Q: The target is a YcxB-like protein domain-containing protein from Cytobacillus, possibly a single domain of it, and the binder is a 65-residue minibinder.

Target: MELIASLTYIKVVRKIDWNVQKYEEIESEIKLFDEKIIWSEDEIDIQAVFDISFRESKKKLGTLYLHTNRGVYPFYMKDVPKHFIEQYRNLIKK

Starting design: QSIAAVERRLKNRLLAAGKTAQAERLVRHFREFVALLDRVDPVDEFSDEFVAALGRIVDRLLAQQ

Predicted starting complex, target first:
């Protein structure tokens, strides 16, 4: 299983610090392999992924959507994910 | 194009191919995606990119046996 592409996304986490609830943005990675897509503490087989789409936003850089047989997963983007999507499309063109 | 019209057109492509179970899966997935869009970045209309992405989902479902 070889890494083909990776992409940084923003994850919002809830933390409790000194009796105060805070929301923090952290960076994490979504990785494309030839047989799986892996992110954070989760993974999915390529065969379970229907498509990947990206929508730009007026207020934010945009959101990448992973369409799968388990549902739709949103990933908040820091950069335009053009290369990641291109590599995914090349992978499934077989 | 309206959200309802896009859903109906894509569903009908699968029904015309005799893929009733896949058409039901498409409808569930489509409605989940629309609900997510309303939370993340509400839209009044579908862009060509969104329609193309949904079309690729249909293509994938048509290729399954």
């Amino acid at each position: 299983m070889e890494l083909i592409a990776s992409l940084t996304y923003i994850k919002v986490v809830r933390k409790i610090d000194w009796n105060v609830q805070k929301y923090e943005e952290i960076e994490s990675e979504i990785k494309l392999f030839d047989e799986k897509i892996i992110w954070s503490e989760d993974e999915i087989d390529i065969q379970a992924v229907f498509d990947i789409s990206f929508r730009e936003s007026k207020k934010k850089l945009g959101t990448l959507y992973l369409h799968t047989n388990r549902g739709v997963y949103p990933f908040y983007m820091k950069d335009v994910p053009k290369h990641f999507i291109e590599q995914y499309r090349n992978l499934i063109k077989k | 194009q309206s959200i309802a019209a896009v859903e109906r057109r894509l569903k009908n492509r699968l029904l015309a191919a005799g893929k009733t179970a896949q058409a039901e899966r498409l409808v569930r997935h489509f409605r989940e995606f629309v609900a997510l869009l309303d939370r993340v970045d509400p839209v009044d209309e579908f862009s060509d990119e969104f329609v193309a992405a949904l079309g690729r989902i249909v293509d994938r479902l048509l290729a399954q046996q």

How does the binder sit?

A: Every verdict on binding comes from a predicted interface, so structures and outcomes alike are computed, not measured. The binder lays helices 2 and 3 across the target's strands. From helix 2, H29, F33, L36, L37 and V40 cover a patch that includes target Y65, H67, V72, P74 and Y76. In the following loop, D41 forms a salt bridge with target R55. From helix 3, R56 pairs with target D51, while I57 and R60 rest against target F50.

Q: The first trial is H29->L. Binder H29 hydrogen-bonds to target H67 and touches target G71 and V72. Does predicted binding go down?

A: Yes, it goes down, and the starting design remains the parent sequence, the one on which substitutions are made. The variant has no reliable placement, so its contacts are unknown. Leucine cannot make histidine's hydrogen bond, which may be the cause.

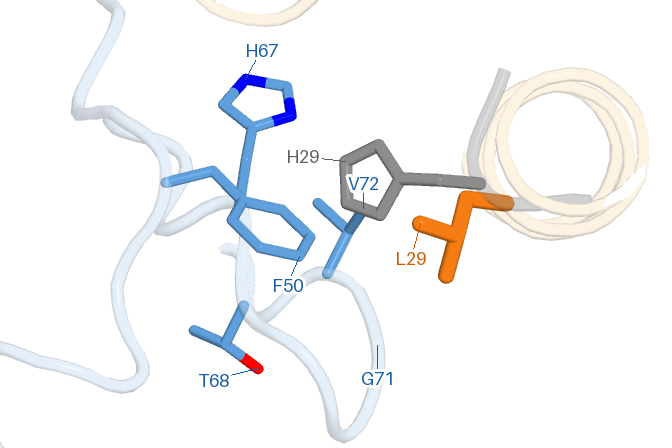
H29->L near target H67, G71 and V72, with the old side chain gray, the new one orange and target residues blue. These views use one predicted model apiece and draw its polar contacts as dashes; a bond that most other predictions lack is treated as absent in the text.

Q: The binder's own F50, in helix 3, lies against target R55. Up, down or flat: how does F50->M affect modelled binding?

A: Up, so M50 enters the parent sequence. Methionine also lies against target R55. Its flexible chain may fit more easily than a ring, but the contacts don't explain the gain.

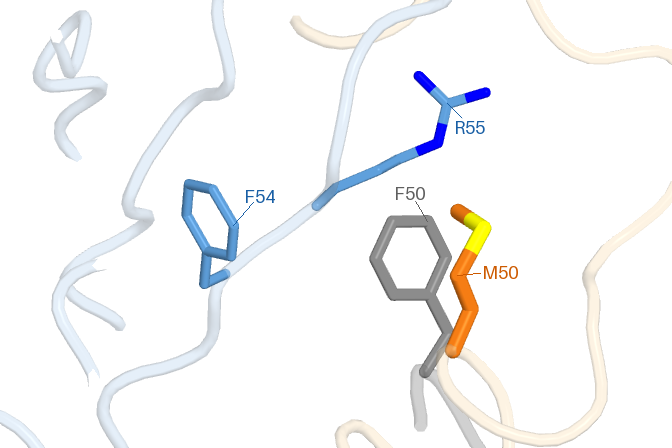
Binder F50->M beside target F54 and R55.

Q: Binder L37, in helix 2, touches target Y65. Is binding predicted to be tighter or looser after L37->A?

A: Neither, really, and leucine stays. A37 touches target R55 instead and makes a backbone hydrogen bond to it, as does binder P42. Meanwhile, binder L36, V40 and D41 lose their packing against target Y65, T63 and R55, respectively. The gains and losses plausibly cancel.

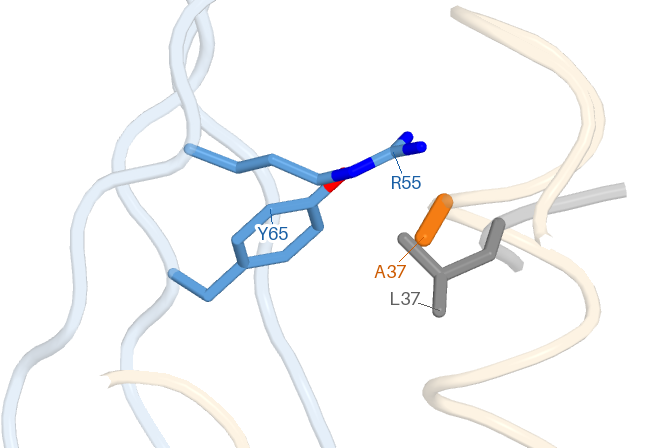
L37->A beside target R55 and Y65.

Q: L37->F puts an aromatic ring in place of that leucine next to target Y65. Does it damage computed binding?

A: It does; predicted binding suffers. F37 reaches both target R55 and Y65, but binder V40 loses touch with target T63. The alanine variant tolerates that same loss, so the ring's bulk is a likelier cause.

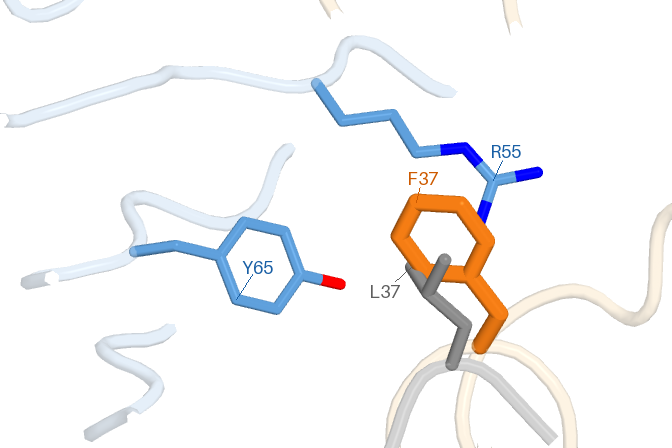
L37->F beside target R55 and Y65.

Q: Binder D41, in the loop, meets target R55 through packing, a salt bridge and a backbone hydrogen bond. Which way is D41->E predicted to shift affinity?

A: Neither direction; it is likely unchanged, and aspartate stays. E41 gives up the salt bridge but hydrogen-bonds to target S57. Binder R60 gains a hydrogen bond to the backbone of target F50, while binder V40 leaves target T63. It looks like an even trade.

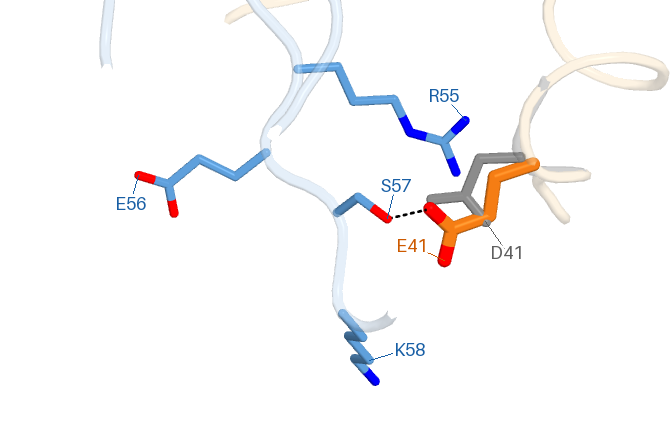
D41->E with target R55, E56, S57 and K58.

Q: Binder Q64, near the chain's end, only grazes target Q47 and F50. Does the Q64->A variant gain or lose predicted affinity?

A: Neither, so the parent sequence stands. A64 has no lasting contact with the target, which suggests the glutamine contributes little.

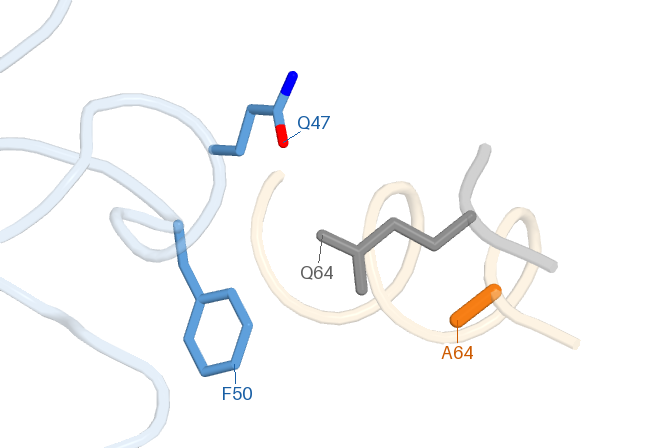
Q64->A near target Q47 and F50.

Q: Binder R56, in helix 3, forms a salt bridge with target D51 but also lies against the like-charged target R89. After R56->H, does modelled binding go down?

A: No, it stays level, and arginine is kept. H56 touches and hydrogen-bonds to target D51, with no contact to target R89. Relief from repulsion may offset the lost salt bridge.

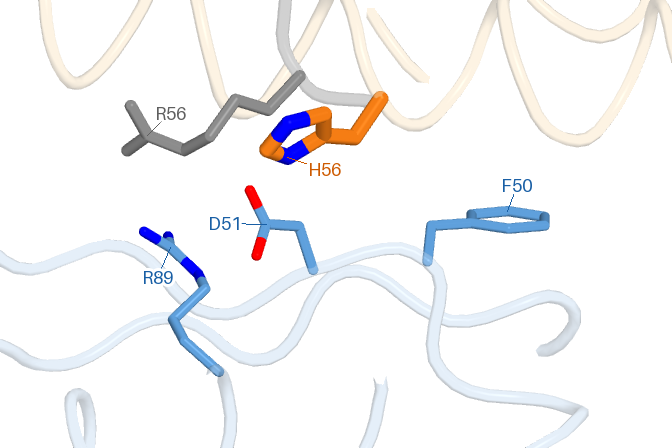
R56->H with target F50, D51 and R89.

Q: Binder L36, in helix 2, nestles among target Y65, V72 and P74. Is predicted binding up, down or flat with L36->F?

A: Down, by a large margin. The binder can no longer be placed with confidence, so there are no contacts to interpret. The site may be too snug for a rigid ring.

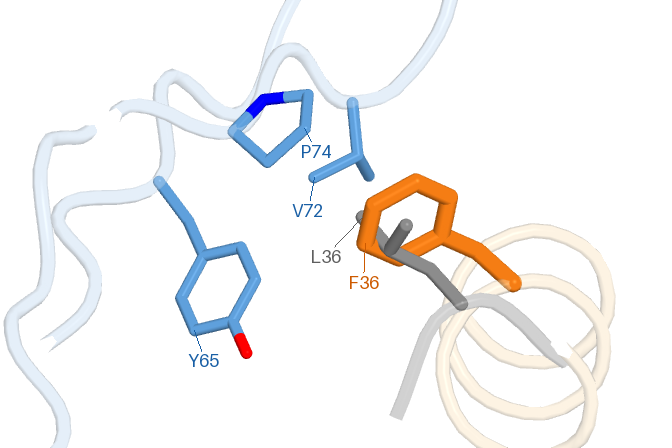
L36->F among target Y65, V72 and P74.

Q: H29->F replaces the binder histidine that hydrogen-bonds to target H67 and touches target G71 and V72. Tighter or looser in the prediction?

A: Far looser, with no trustworthy bound arrangement. Both leucine and phenylalanine do worse here, which suggests that hydrophobic surface cannot replace the polar contact. The larger ring may add crowding.

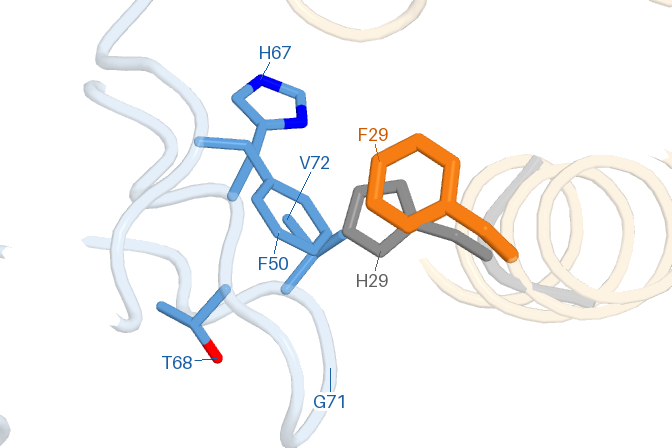
H29->F near target H67, G71 and V72.

Q: Binder I57, in helix 3, rests on target F50 and H67. Does I57->L harm predicted binding?

A: It does. L57 keeps the contact with target F50 but loses target H67. The two side chains are isomers, so shape probably matters: isoleucine branches closer to the backbone than leucine does.

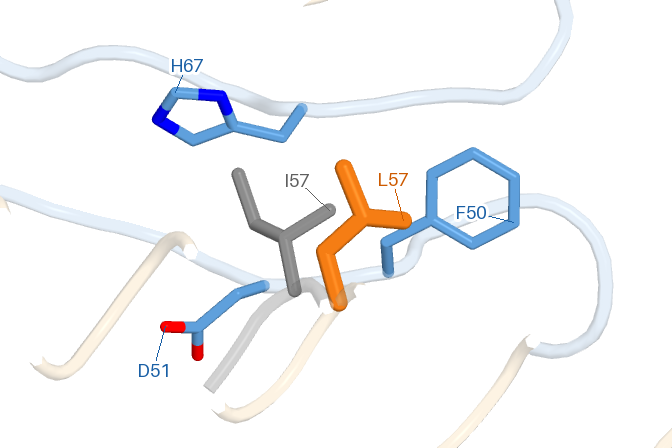
I57->L with target F50, D51 and H67.

Q: L37->D puts a charge where the binder's leucine meets target Y65. In which direction is affinity expected to move?

A: Downward; it likely drops. D37 forms a salt bridge with target R55 and a hydrogen bond to target Y65. Neighboring packing is lost just as with alanine, so that alone is an unlikely explanation. The new bonds may not repay the cost of stripping water from a carboxylate, and aspartate also suits helices poorly.

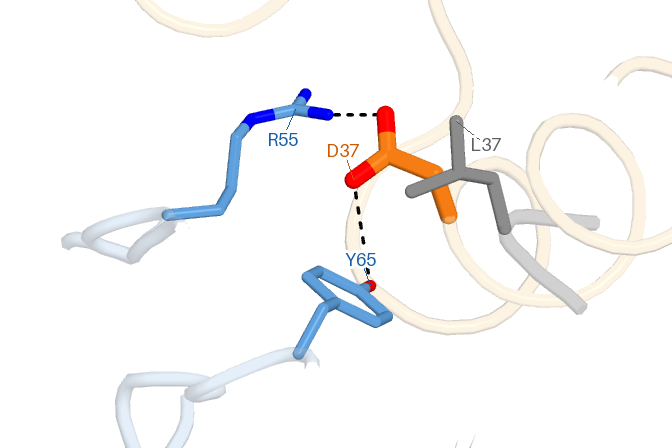
L37->D beside target R55 and Y65.

Q: R56->E reverses the charge of the binder residue touching target D51 and R89. Does the variant gain or lose computed affinity?

A: It loses affinity in the prediction. E56 still touches target D51, but the salt bridge is gone, and one acid is probably a poor partner for another.

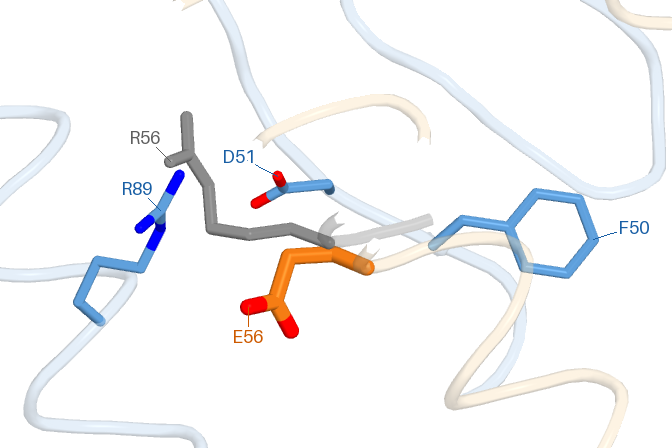
R56->E with target F50, D51 and R89.

Q: R56->Q swaps that same arginine, salt-bridged to target D51, for a neutral amide. Does predicted binding fall?

A: Yes, it falls, so R56 remains. Q56 touches target D51 without bonding to it. Arginine and histidine each make a polar bond there, while glutamate and glutamine do not, so that bond appears to be what counts.

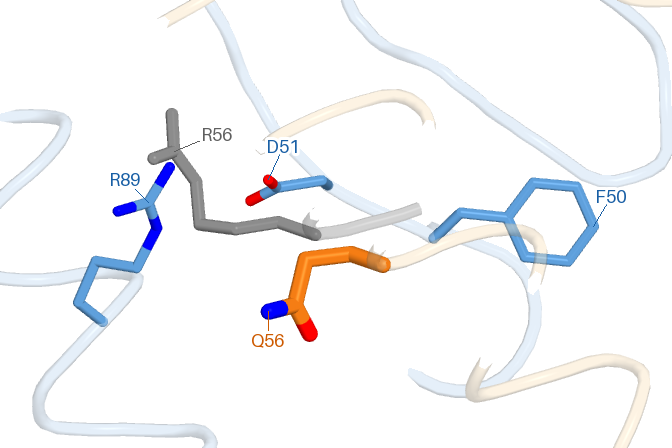
R56->Q with target F50, D51 and R89.

Q: Binder R25, in helix 2, has no consistent contact with the target. Up, down or flat for modelled binding with R25->Q?

A: Up, and Q25 joins M50 in the parent sequence. It only brushes target F50 and N69, which hardly explains the gain. Removing a long, charged side chain from the rim may help indirectly.

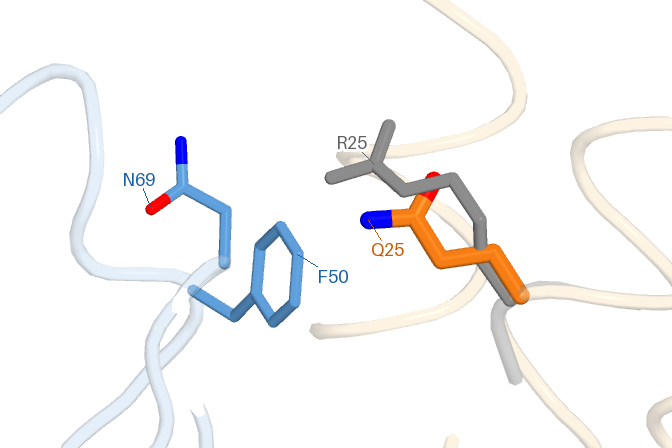
R25->Q near target F50 and N69.

Q: In this parent sequence, binder D41 keeps its bonds to target R55 and also touches target S57. Is binding expected to be tighter or looser after D41->E?

A: Neither, really, so it is not carried forward. E41 again exchanges the salt bridge for a hydrogen bond to target S57, and binder L37 gains contact with target R55. The changes seem to balance.

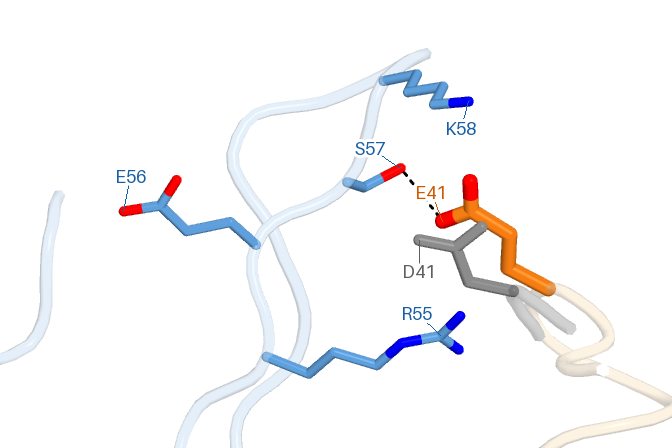
D41->E with target R55, E56, S57 and K58.

Q: I57->V shortens the binder side chain resting on target F50 and H67. Does that damage predicted binding?

A: It doesn't; predicted binding improves, and V57 enters the parent sequence. Valine keeps both target residues in reach, unlike leucine. It shares isoleucine's early branch, and may present that shape with less crowding.

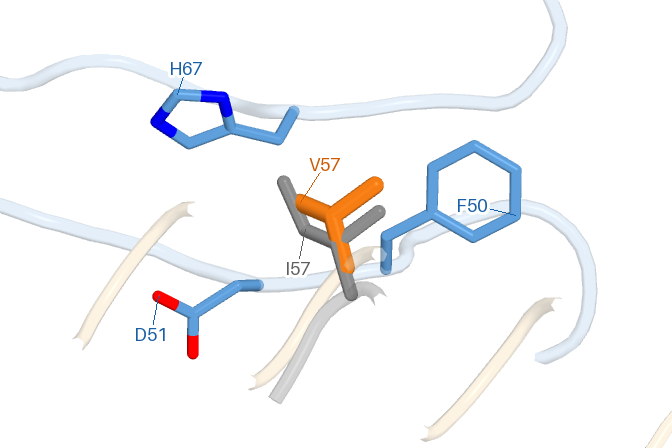
I57->V with target F50, D51 and H67.

Q: Binder D41 now hydrogen-bonds to the backbone of target K58, alongside its contacts with target R55 and S57. Which way does D41->E shift predicted affinity here?

A: Upward; it likely rises, and E41 is kept. It retains the backbone hydrogen bond to target R55 and bonds to target S57, giving up the salt bridge and the link to target K58. Binder E32 gains contact with target V72. Binder L37 gains packing and a backbone hydrogen bond with target R55, while binder M50 leaves that residue. The same substitution is neutral in the earlier backgrounds, so its benefit may depend on how the whole binder settles.

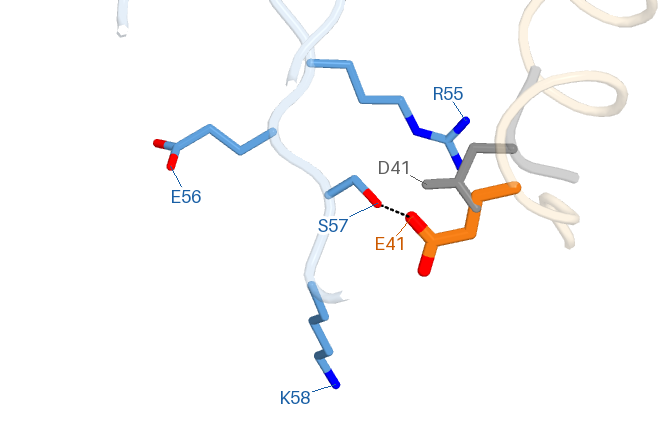
D41->E with target R55, E56, S57 and K58.

Q: Which design ranks best overall?

A: The one carrying R25->Q, D41->E, F50->M and I57->V. Its predicted binding is far better than the starting design's, and its interface is modelled with confidence.

Final design: QSIAAVERRLKNRLLAAGKTAQAEQLVRHFREFVALLDRVEPVDEFSDEMVAALGRVVDRLLAQQ

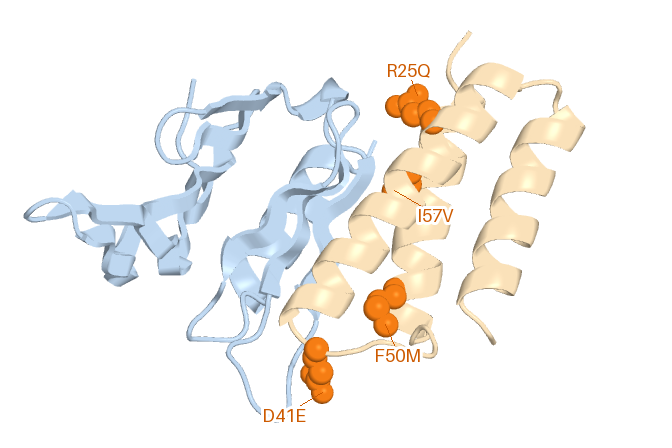
The final complex, with the target pale blue, the binder pale orange and side chains that differ from the start as orange spheres.

Q: What does this target want from a binder?

A: The predictions favor closely fitted packing on the target's strands, supported by specific polar bonds. In binder helix 2, that means a histidine at 29 bonding to target H67 and a leucine at 36 against target V72 and P74. Leucine or alanine serves at 37. Binder F33 and V40 cover target Y65 and Y76, respectively, though no trial varies them.

In helix 3, they favor arginine or histidine at 56 to bond with target D51, and a small, early-branching valine at 57 against target F50 and H67. Binder R60 and L61, also unvaried, add packing on target F50. Glutamate at binder 41, reaching target S57, helps only once the other kept substitutions are present. Glutamine at 25 and methionine at 50 are favored for reasons the contacts leave unclear.

The predictions disfavor phenylalanine at binder 29, 36 or 37, leucine at 29 or 57, aspartate at 37, and side chains at 56 that touch target D51 without bonding to it.